Mutations in a minibinder against a Bdellovibrionales 8-oxo-dGTP diphosphatase

The target was 8-oxo-dGTP diphosphatase from a Bdellovibrionales bacterium.

Target sequence: MTKVVAGIIWNDDGQILIGKRGPQQGHLAGKWEFPGGKVESGETPEQALSREITEEIGIAINELAAFEELTWAYSGHPIHLIALSAKWAGGEPQALEHDELVWVLPELLSLYDFAPADWGLVFSLDPHYQITAQEKSSPSPEPHS

Starting binder sequence: RELSKEEMAEVLAELKKLVEENKAKLEAAGFSAEEIDDKLFAIFMSFIKSLKKKYPGIDNKELKKVHKVYAELL

Modelled complex:
Amino acid sequence: MTKVVAGIIWNDDGQILIGKRGPQQGHLAGKWEFPGGKVESGETPEQALSREITEEIGIAINELAAFEELTWAYSGHPIHLIALSAKWAGGEPQALEHDELVWVLPELLSLYDFAPADWGLVFSLDPHYQITAQEKSSPSPEPHS
Amino acid sequence: RELSKEEMAEVLAELKKLVEENKAKLEAAGFSAEEIDDKLFAIFMSFIKSLKKKYPGIDNKELKKVHKVYAELL
């Protein structure tokens, strides 16, 4: 079973970093994800996440901790998704592989078209998304394509 | 709001039927595995939207349970 890490990366404003998959990322290009990648042989999930975030985004992260795990089957091929929480620790995010990077409040995550497996994390992160969205504002920050 | 045991069982039964029927149709039509995954997930997200209408204020933990069962059907 392929192990994949995903980063729930927080900034000081309580926002989470998400990325739009670029054209080189296969049939899921254009979907949003929590950044990460495959765990390589001999890596811990924490090592894999730090490496992938440096490679894809060019930032440092710290305070890595287990958040959640789930299994997802792509065409009958299961992956083991290991989500870690982390904090943005330095650098400016650069879209080195993603089409776009955005900092998003947890209660706004569901406005994005996430990859199928990543929706499991969206549901975990926005436990209070209900009436509160009605109070936030008239203009949506995201519907522009 | 949490769903009752009976409500969740009904939701999951409907999901299973929806996924199984549409997967069979897509396979019979000769779509690739990737196309089937994409089309089934679009159907799943539409199902999620219908649940939010049927059960206003449904907790995301209930939707996550539905998402987990969907993954098990694939």
């Amino acid at each position: 079973m392929t192990k994949v890490v995903a980063g729930i990366i927080w900034n000081d404003d309580g926002q989470i970093l998400i990325g739009k998959r670029g054209p080189q990322q296969g049939h899921l290009a254009g979907k949003w994800e929590f950044p990460g990648g495959k765990v390589e042989s001999g890596e811990t999930p924490e090592q894999a996440l730090s490496r992938e975030i440096t490679e894809e985004i060019g930032i440092a992260i710290n305070e890595l901790a287990a958040f959640e795990e789930l299994t997802w089957a792509y065409s009958g091929h299961p992956i083991h998704l290991i989500a870690l929480s982390a904090k943005w620790a330095g650098g400016e995010p650069q879209a080195l592989e993603h089409d776009e990077l955005v900092w998003v409040l947890p209660e706004l995550l569901s406005l994005y078209d996430f990859a199928p497996a990543d929706w499991g994390l969206v549901f975990s992160l926005d436990p209070h998304y209900q009436i509160t969205a009605q109070e936030k504002s008239s203009p949506s920050p995201e519907p522009h394509s | 709001r949490e769903l009752s045991k009976e409500e969740m069982a009904e939701v999951l039964a409907e999901l299973k039927k929806l996924v199984e029927e549409n997967k069979a149709k897509l396979e019979a039509a000769g779509f690739s595995a990737e196309e089937i995954d994409d089309k089934l997930f679009a159907i799943f997200m539409s199902f999620i939207k219908s649940l939010k209408k049927k059960y206003p204020g449904i907790d995301n933990k209930e939707l996550k349970k539905v998402h987990k069962v969907y993954a098990e059907l694939l």

All structures and changes in binding were computational predictions, and none was checked by measurement.

The first mutant carried Phe41Tyr in the binder's second helix, where Phe41 lay against target Trp72, Pro116 and Trp119. Per the model, the mutation probably lowered affinity. No reliable bound structure emerged, but the added hydroxyl may have suited this nonpolar patch poorly.

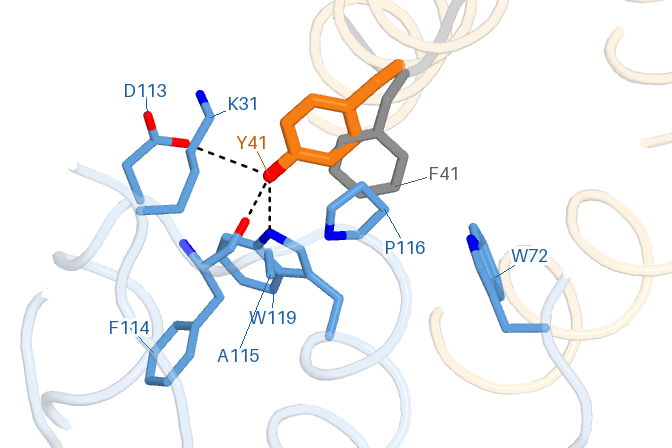
Phe41Tyr near target Trp72, Pro116 and Trp119, with the old side chain gray, the new one orange and target residues blue. These views use one predicted model apiece and draw its polar contacts as dashes; the discussion ignores those that don't recur across predictions.

Phe41Trp was combined with Asn60Lys and His67Met, both in the third helix. Asn60 touched target Phe123 and hydrogen-bonded to the Asp126 backbone. His67 sat among target Trp72, Ala117, Trp119, Gly120 and Phe123 and bonded to the Pro116 backbone. The predicted effect on binding was strongly detrimental. The complex could not be modelled with confidence, and reshaping three contact residues at once may have spoiled the fit.

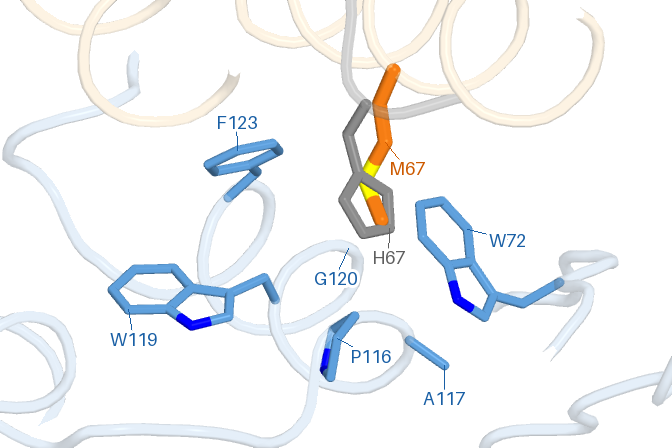
His67Met among target Trp72, Trp119 and Phe123.

Asp38Asn, Phe41Glu and His67Asp altered both of those ring-bearing residues along with Asp38, which hydrogen-bonded to target His27. Binding was predicted to be much poorer. No dependable placement was found, plausibly because carboxylates are costly to bury against the target's tryptophans.

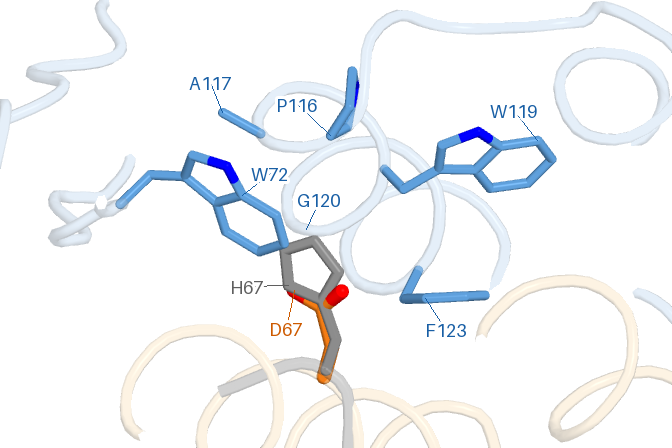
His67Asp, overlaid on the parent's pose, near target Trp72, Trp119 and Phe123.

Arg1Glu, His67Phe and Ala71Asp changed a terminal residue with no stable target contact and two residues resting on target Trp72. Together they made for a much worse binder in the model. The binding mode was uncertain. A charge at position 71, against the tryptophan ring, was one possible cause, but it was not tested alone.

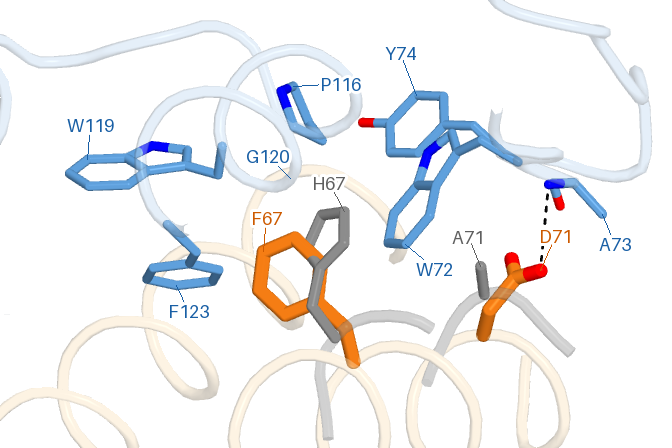
His67Phe and Ala71Asp beside target Trp72, Trp119 and Phe123.

Lys52Ala shortened a second-helix residue that had no persistent contact with the target. Predicted affinity increased, and this mutant became the parent sequence. Ala52 and binder Lys53 now met target Ile131, Met45 reached target Tyr129, and the Ile58 backbone bonded to target His128. Removing a long, charged side chain may have let this stretch of the target settle closer.

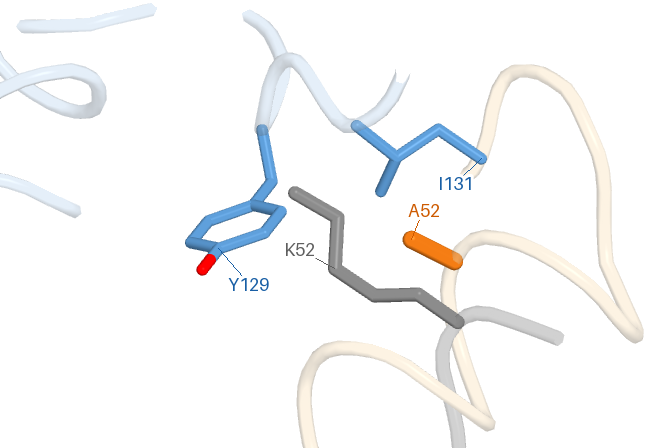
Lys52Ala near target Tyr129 and Ile131.

Asp37Glu, Leu63Ile and Ala71Val came next. Asp37 hydrogen-bonded to the side chain and backbone of target Ser75, Leu63 lay on target Phe123 and Tyr129, and Ala71 touched target Trp72. Modelled binding moved sharply downward relative to the parent sequence. There was no trustworthy complex to inspect, though a longer acid and two β-branched residues, which helices tolerate less well, could each have disturbed a close fit.

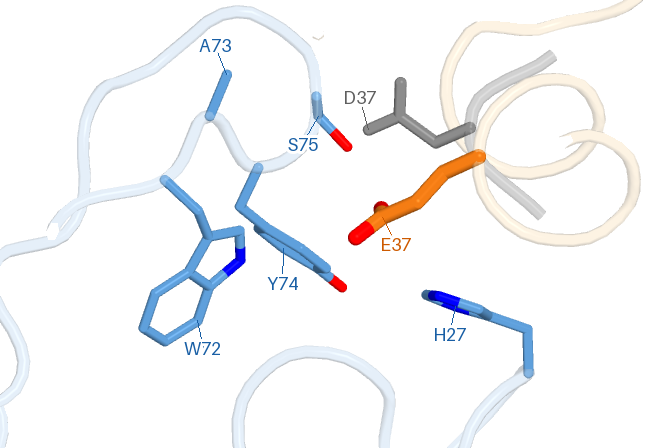
Asp37Glu near target His27 and Ser75.

Lys23Arg, Glu34Asp and Lys53Val were made together. Lys23, in the first helix, lay off the interface, while Glu34 touched target His27 and Lys53 touched target Ile131. Per the model, they probably boosted affinity greatly, and all three entered the parent sequence. Asp34 kept the His27 contact and hydrogen-bonded to target Ser75, whose side chain now packed against binder Asp37 instead of bonding to it. Binder Leu74 also reached target Ala73. Arg23 made no steady contact and Val53 only grazed Ile131, so the shorter acid was a plausible but unproven contributor.

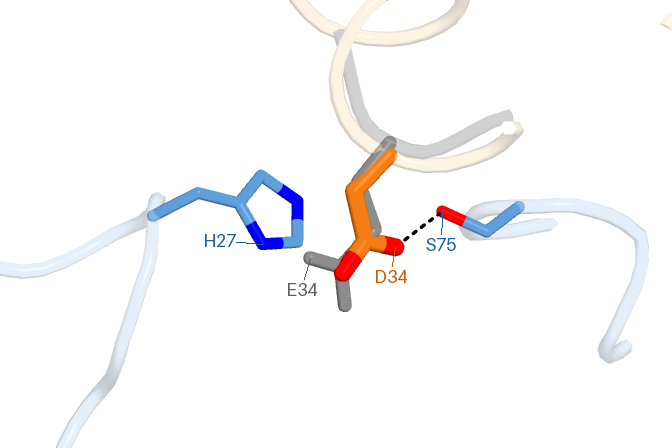
Glu34Asp beside target His27 and Ser75.

Phe41Tyr returned with Val53Lys and Gly57Asp. Phe41 still lay on target Trp72, Pro116 and Trp119, Val53 brushed target Ile131, and the loop residue Gly57 had no regular partner. The computed effect on binding was highly detrimental. Tyr41 hydrogen-bonded to target Asp113, Trp119 and the Phe114 backbone but left Trp72, and the bond from binder Asp38 to target His27 disappeared. Lys53 and Asp57 made only glancing contacts. The new polar bonds apparently did not repay the losses.

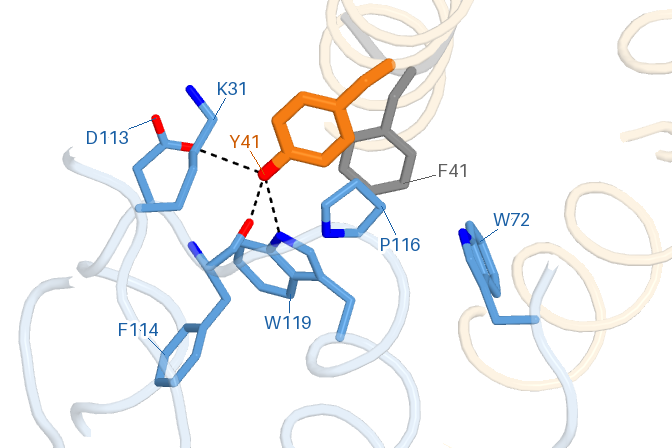
Phe41Tyr with target Trp72, Asp113, Phe114 and Trp119.

Another mutant combined Ala33Asp, Asn60Ser and Leu74Gln. Ala33 skimmed target Ser75, Asn60 lay along target Phe123 and the Asp126 to Tyr129 loop, and Leu74 covered target Trp72 and Ala73. Binding was expected to be far poorer. The binder shifted, Ser60 retained only Tyr129, Gln74 lost Trp72, and the bond from Asp38 to target His27 broke. Losing a nonpolar cover for Trp72 may have contributed, although no single mutation could be blamed.

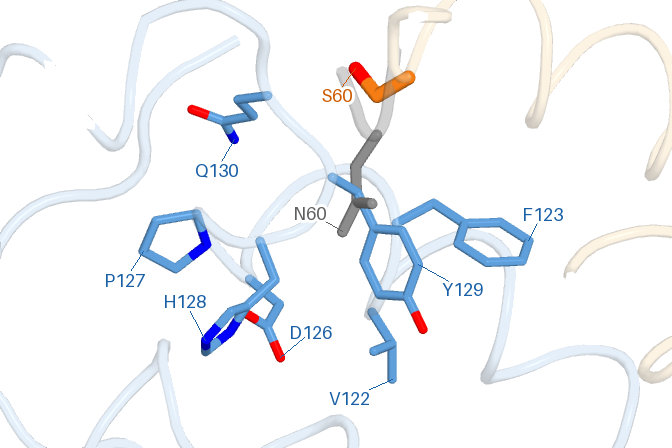
Asn60Ser near target Phe123 and the Asp126 to Tyr129 loop.

Ala33Tyr, Asp38Arg and Ala71Asp replaced residues facing target Ser75, His27 and Trp72, respectively. They made for a far worse predicted binder. No convincing complex was obtained. Reversing the charge beside His27 and again placing an acid against Trp72 were both plausible causes.

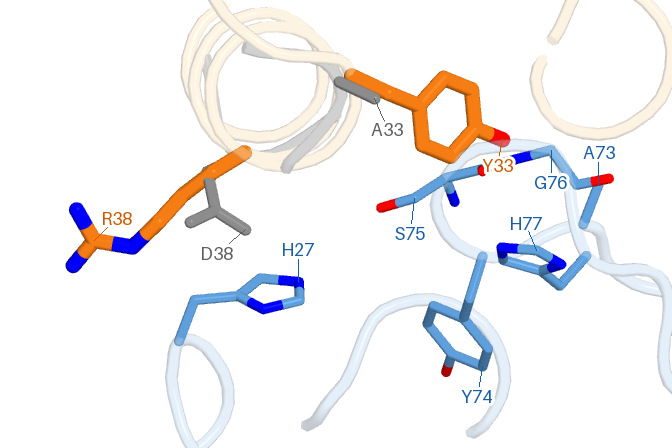
Asp38Arg and Ala33Tyr, overlaid on the parent's pose, near target His27 and Ser75.

Phe41Tyr was then made alone in the current parent sequence, at the same contact with target Trp72, Pro116 and Trp119. Predicted affinity decreased steeply. Tyr41 again touched target Lys31 and bonded to Asp113, Phe114 and Trp119, while its Trp72 contact and the bond from Asp38 to target His27 were lost. The hydroxyl alone was therefore enough for a large loss, perhaps because reaching polar partners drew the ring away from Trp72.

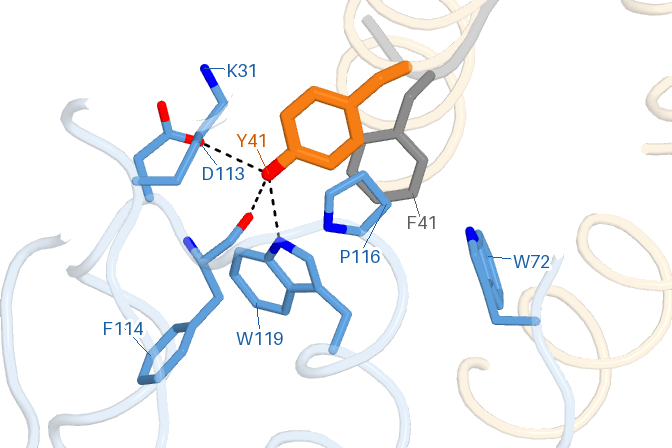
Phe41Tyr near target Lys31, Trp72, Asp113 and Trp119.

Met45Leu, Lys49Arg and Leu63Gly changed residues resting, respectively, on target Trp119 and Tyr129, on Ile131, and on Phe123 and Tyr129. Per the model, binding moved far downward. Arg49 formed a salt bridge with target Glu135, but Leu45 and Gly63 both lost Tyr129, Gly63 scarcely reached Phe123, and the binder changed position. Glycine probably left a gap against the aromatic rings and may have weakened the helix.

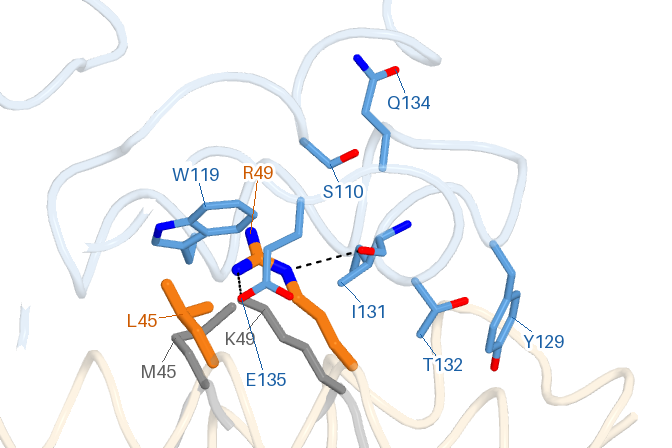
Lys49Arg and Met45Leu near target Trp119, Tyr129, Ile131 and Glu135.

Lys49Tyr alone replaced the lysine lying on target Ile131. Per the model, it probably reduced affinity. Tyr49 kept Ile131 and added target Gln134, but binder Asn60 lost its backbone bond to target Pro127. The bulkier ring may have nudged that target loop out of place.

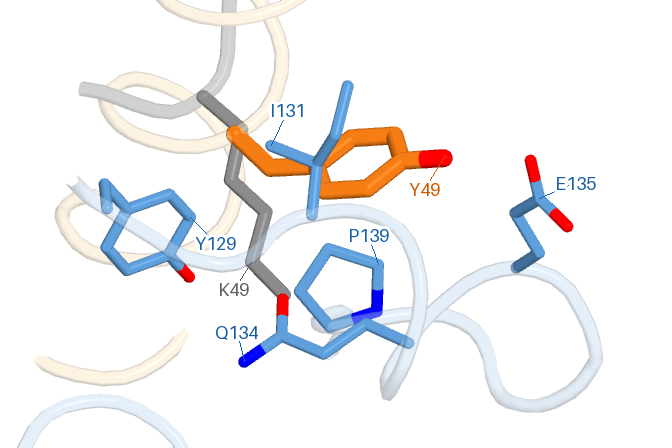
Lys49Tyr beside target Ile131 and Gln134.

Asp59Asn, Leu63Phe and Lys64Asn followed. Asp59 grazed target Pro127 and His128, and Leu63 lay on target Phe123 and Tyr129. Lys64 formed a salt bridge with target Glu68, touched Phe123 and bonded to Ser124 and the Gly120 backbone. The predicted effect on binding was detrimental. Asn59 changed little, and Asn64 kept the polar partners but lost Phe123, while binder Lys68 took over the salt bridge. Phe63 traded Tyr129 for Ile131, and binder Met45 and Ile48 also left Tyr129, suggesting that thinner packing on the two aromatic residues was costly.

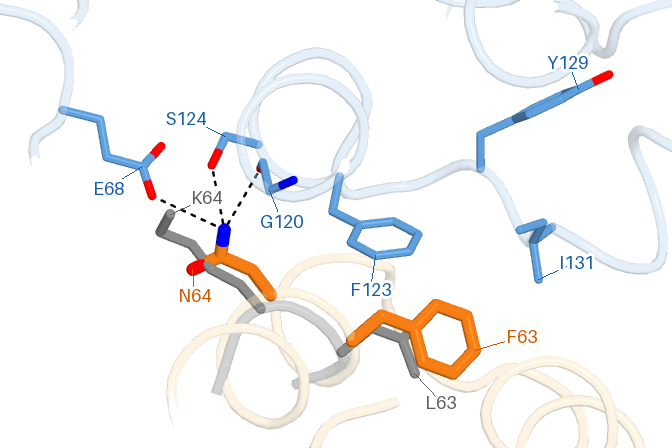
Lys64Asn and Leu63Phe near target Glu68, Phe123, Tyr129 and Ile131.

Asp59Pro, Asn60Ser and His67Phe were combined. Asp59 and Asn60 faced the target's Asp126 to Tyr129 loop, and His67 occupied the site lined by target Trp72, Trp119 and Phe123. Binding was predicted to be better, and this mutant became the parent sequence. Ser60 bonded to the backbone all along that loop, and Phe67 kept the histidine's packing without its bond to target Pro116. Pro59 touched the target only lightly but may have stiffened the turn into the third helix, while phenylalanine plausibly suited the aromatic site. Asn60Ser and His67Phe had each appeared in a poorer mutant, so the gain could be assigned only to the combination.

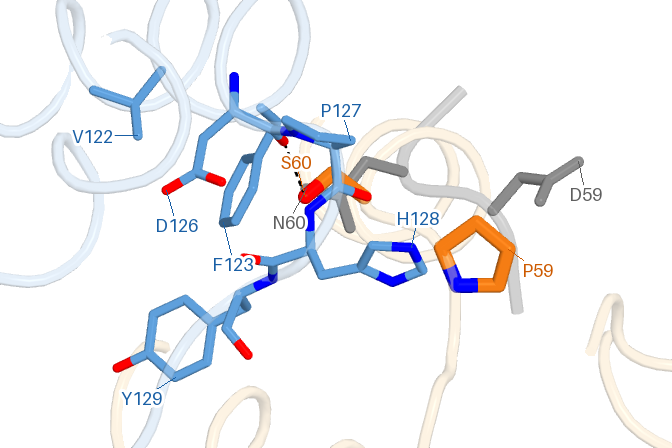
Asn60Ser and Asp59Pro beside target Asp126, Pro127, His128 and Tyr129.

Met45Lys, Ile48Gly and Gly57Asp altered residues that lay, respectively, on target Trp119, on Phe123 and Tyr129, and lightly against His128. They made for a much worse binder in the model. No credible bound arrangement resulted. Adding a charge and deleting a side chain probably undermined the nonpolar face of the second helix.

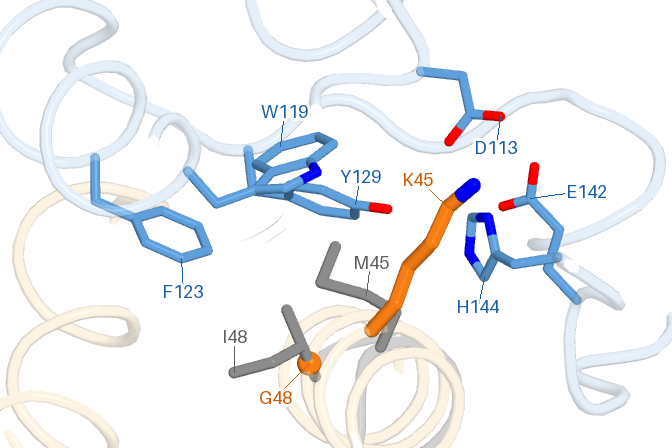
Met45Lys and Ile48Gly, overlaid on the parent's pose, near target Trp119, Phe123 and Tyr129.

The best design carried Lys23Arg, Glu34Asp, Lys52Ala, Lys53Val, Asp59Pro, Asn60Ser and His67Phe. It was predicted to bind far better than the starting design, with a confidently modelled interface.

Final binder sequence: RELSKEEMAEVLAELKKLVEENRAKLEAAGFSADEIDDKLFAIFMSFIKSLAVKYPGIPSKELKKVFKVYAELL

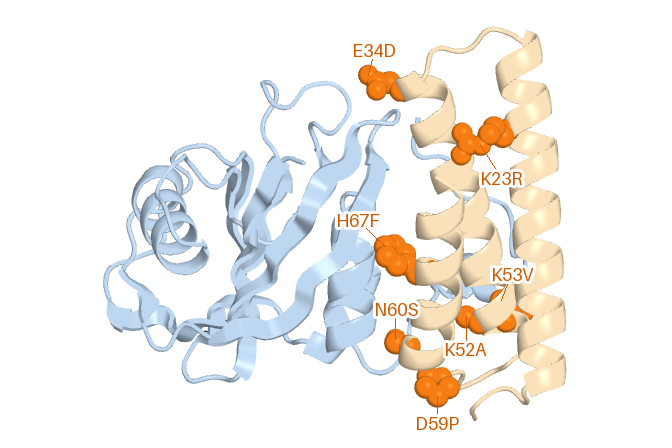
The final complex, with the target pale blue, the binder pale orange and the side chains that differ from the start as orange spheres.

Overall, the predictions favored nonpolar cover for target Trp72, Trp119, Phe123 and Tyr129, supplied by binder Phe41, Met45, Ile48, Leu63, Phe67, Tyr70, Ala71 and Leu74. At the rim, they favored short acids at binder positions 34, 37 and 38 facing target His27 and Ser75, and lysines at 49 and 64 facing target Glu135 and Glu68. A small polar residue at 60, preceded by proline, suited the target's Asp126 to Tyr129 loop. Single mutations gave the firmest preferences: phenylalanine over tyrosine at 41, alanine over lysine at 52, and lysine over tyrosine at 49. Evidence from combined mutations also argued against charges or glycines on the nonpolar face and larger residues at 71. Extra hydrogen bonds or salt bridges did not rescue predicted binding when packing on the target's aromatic residues was lost.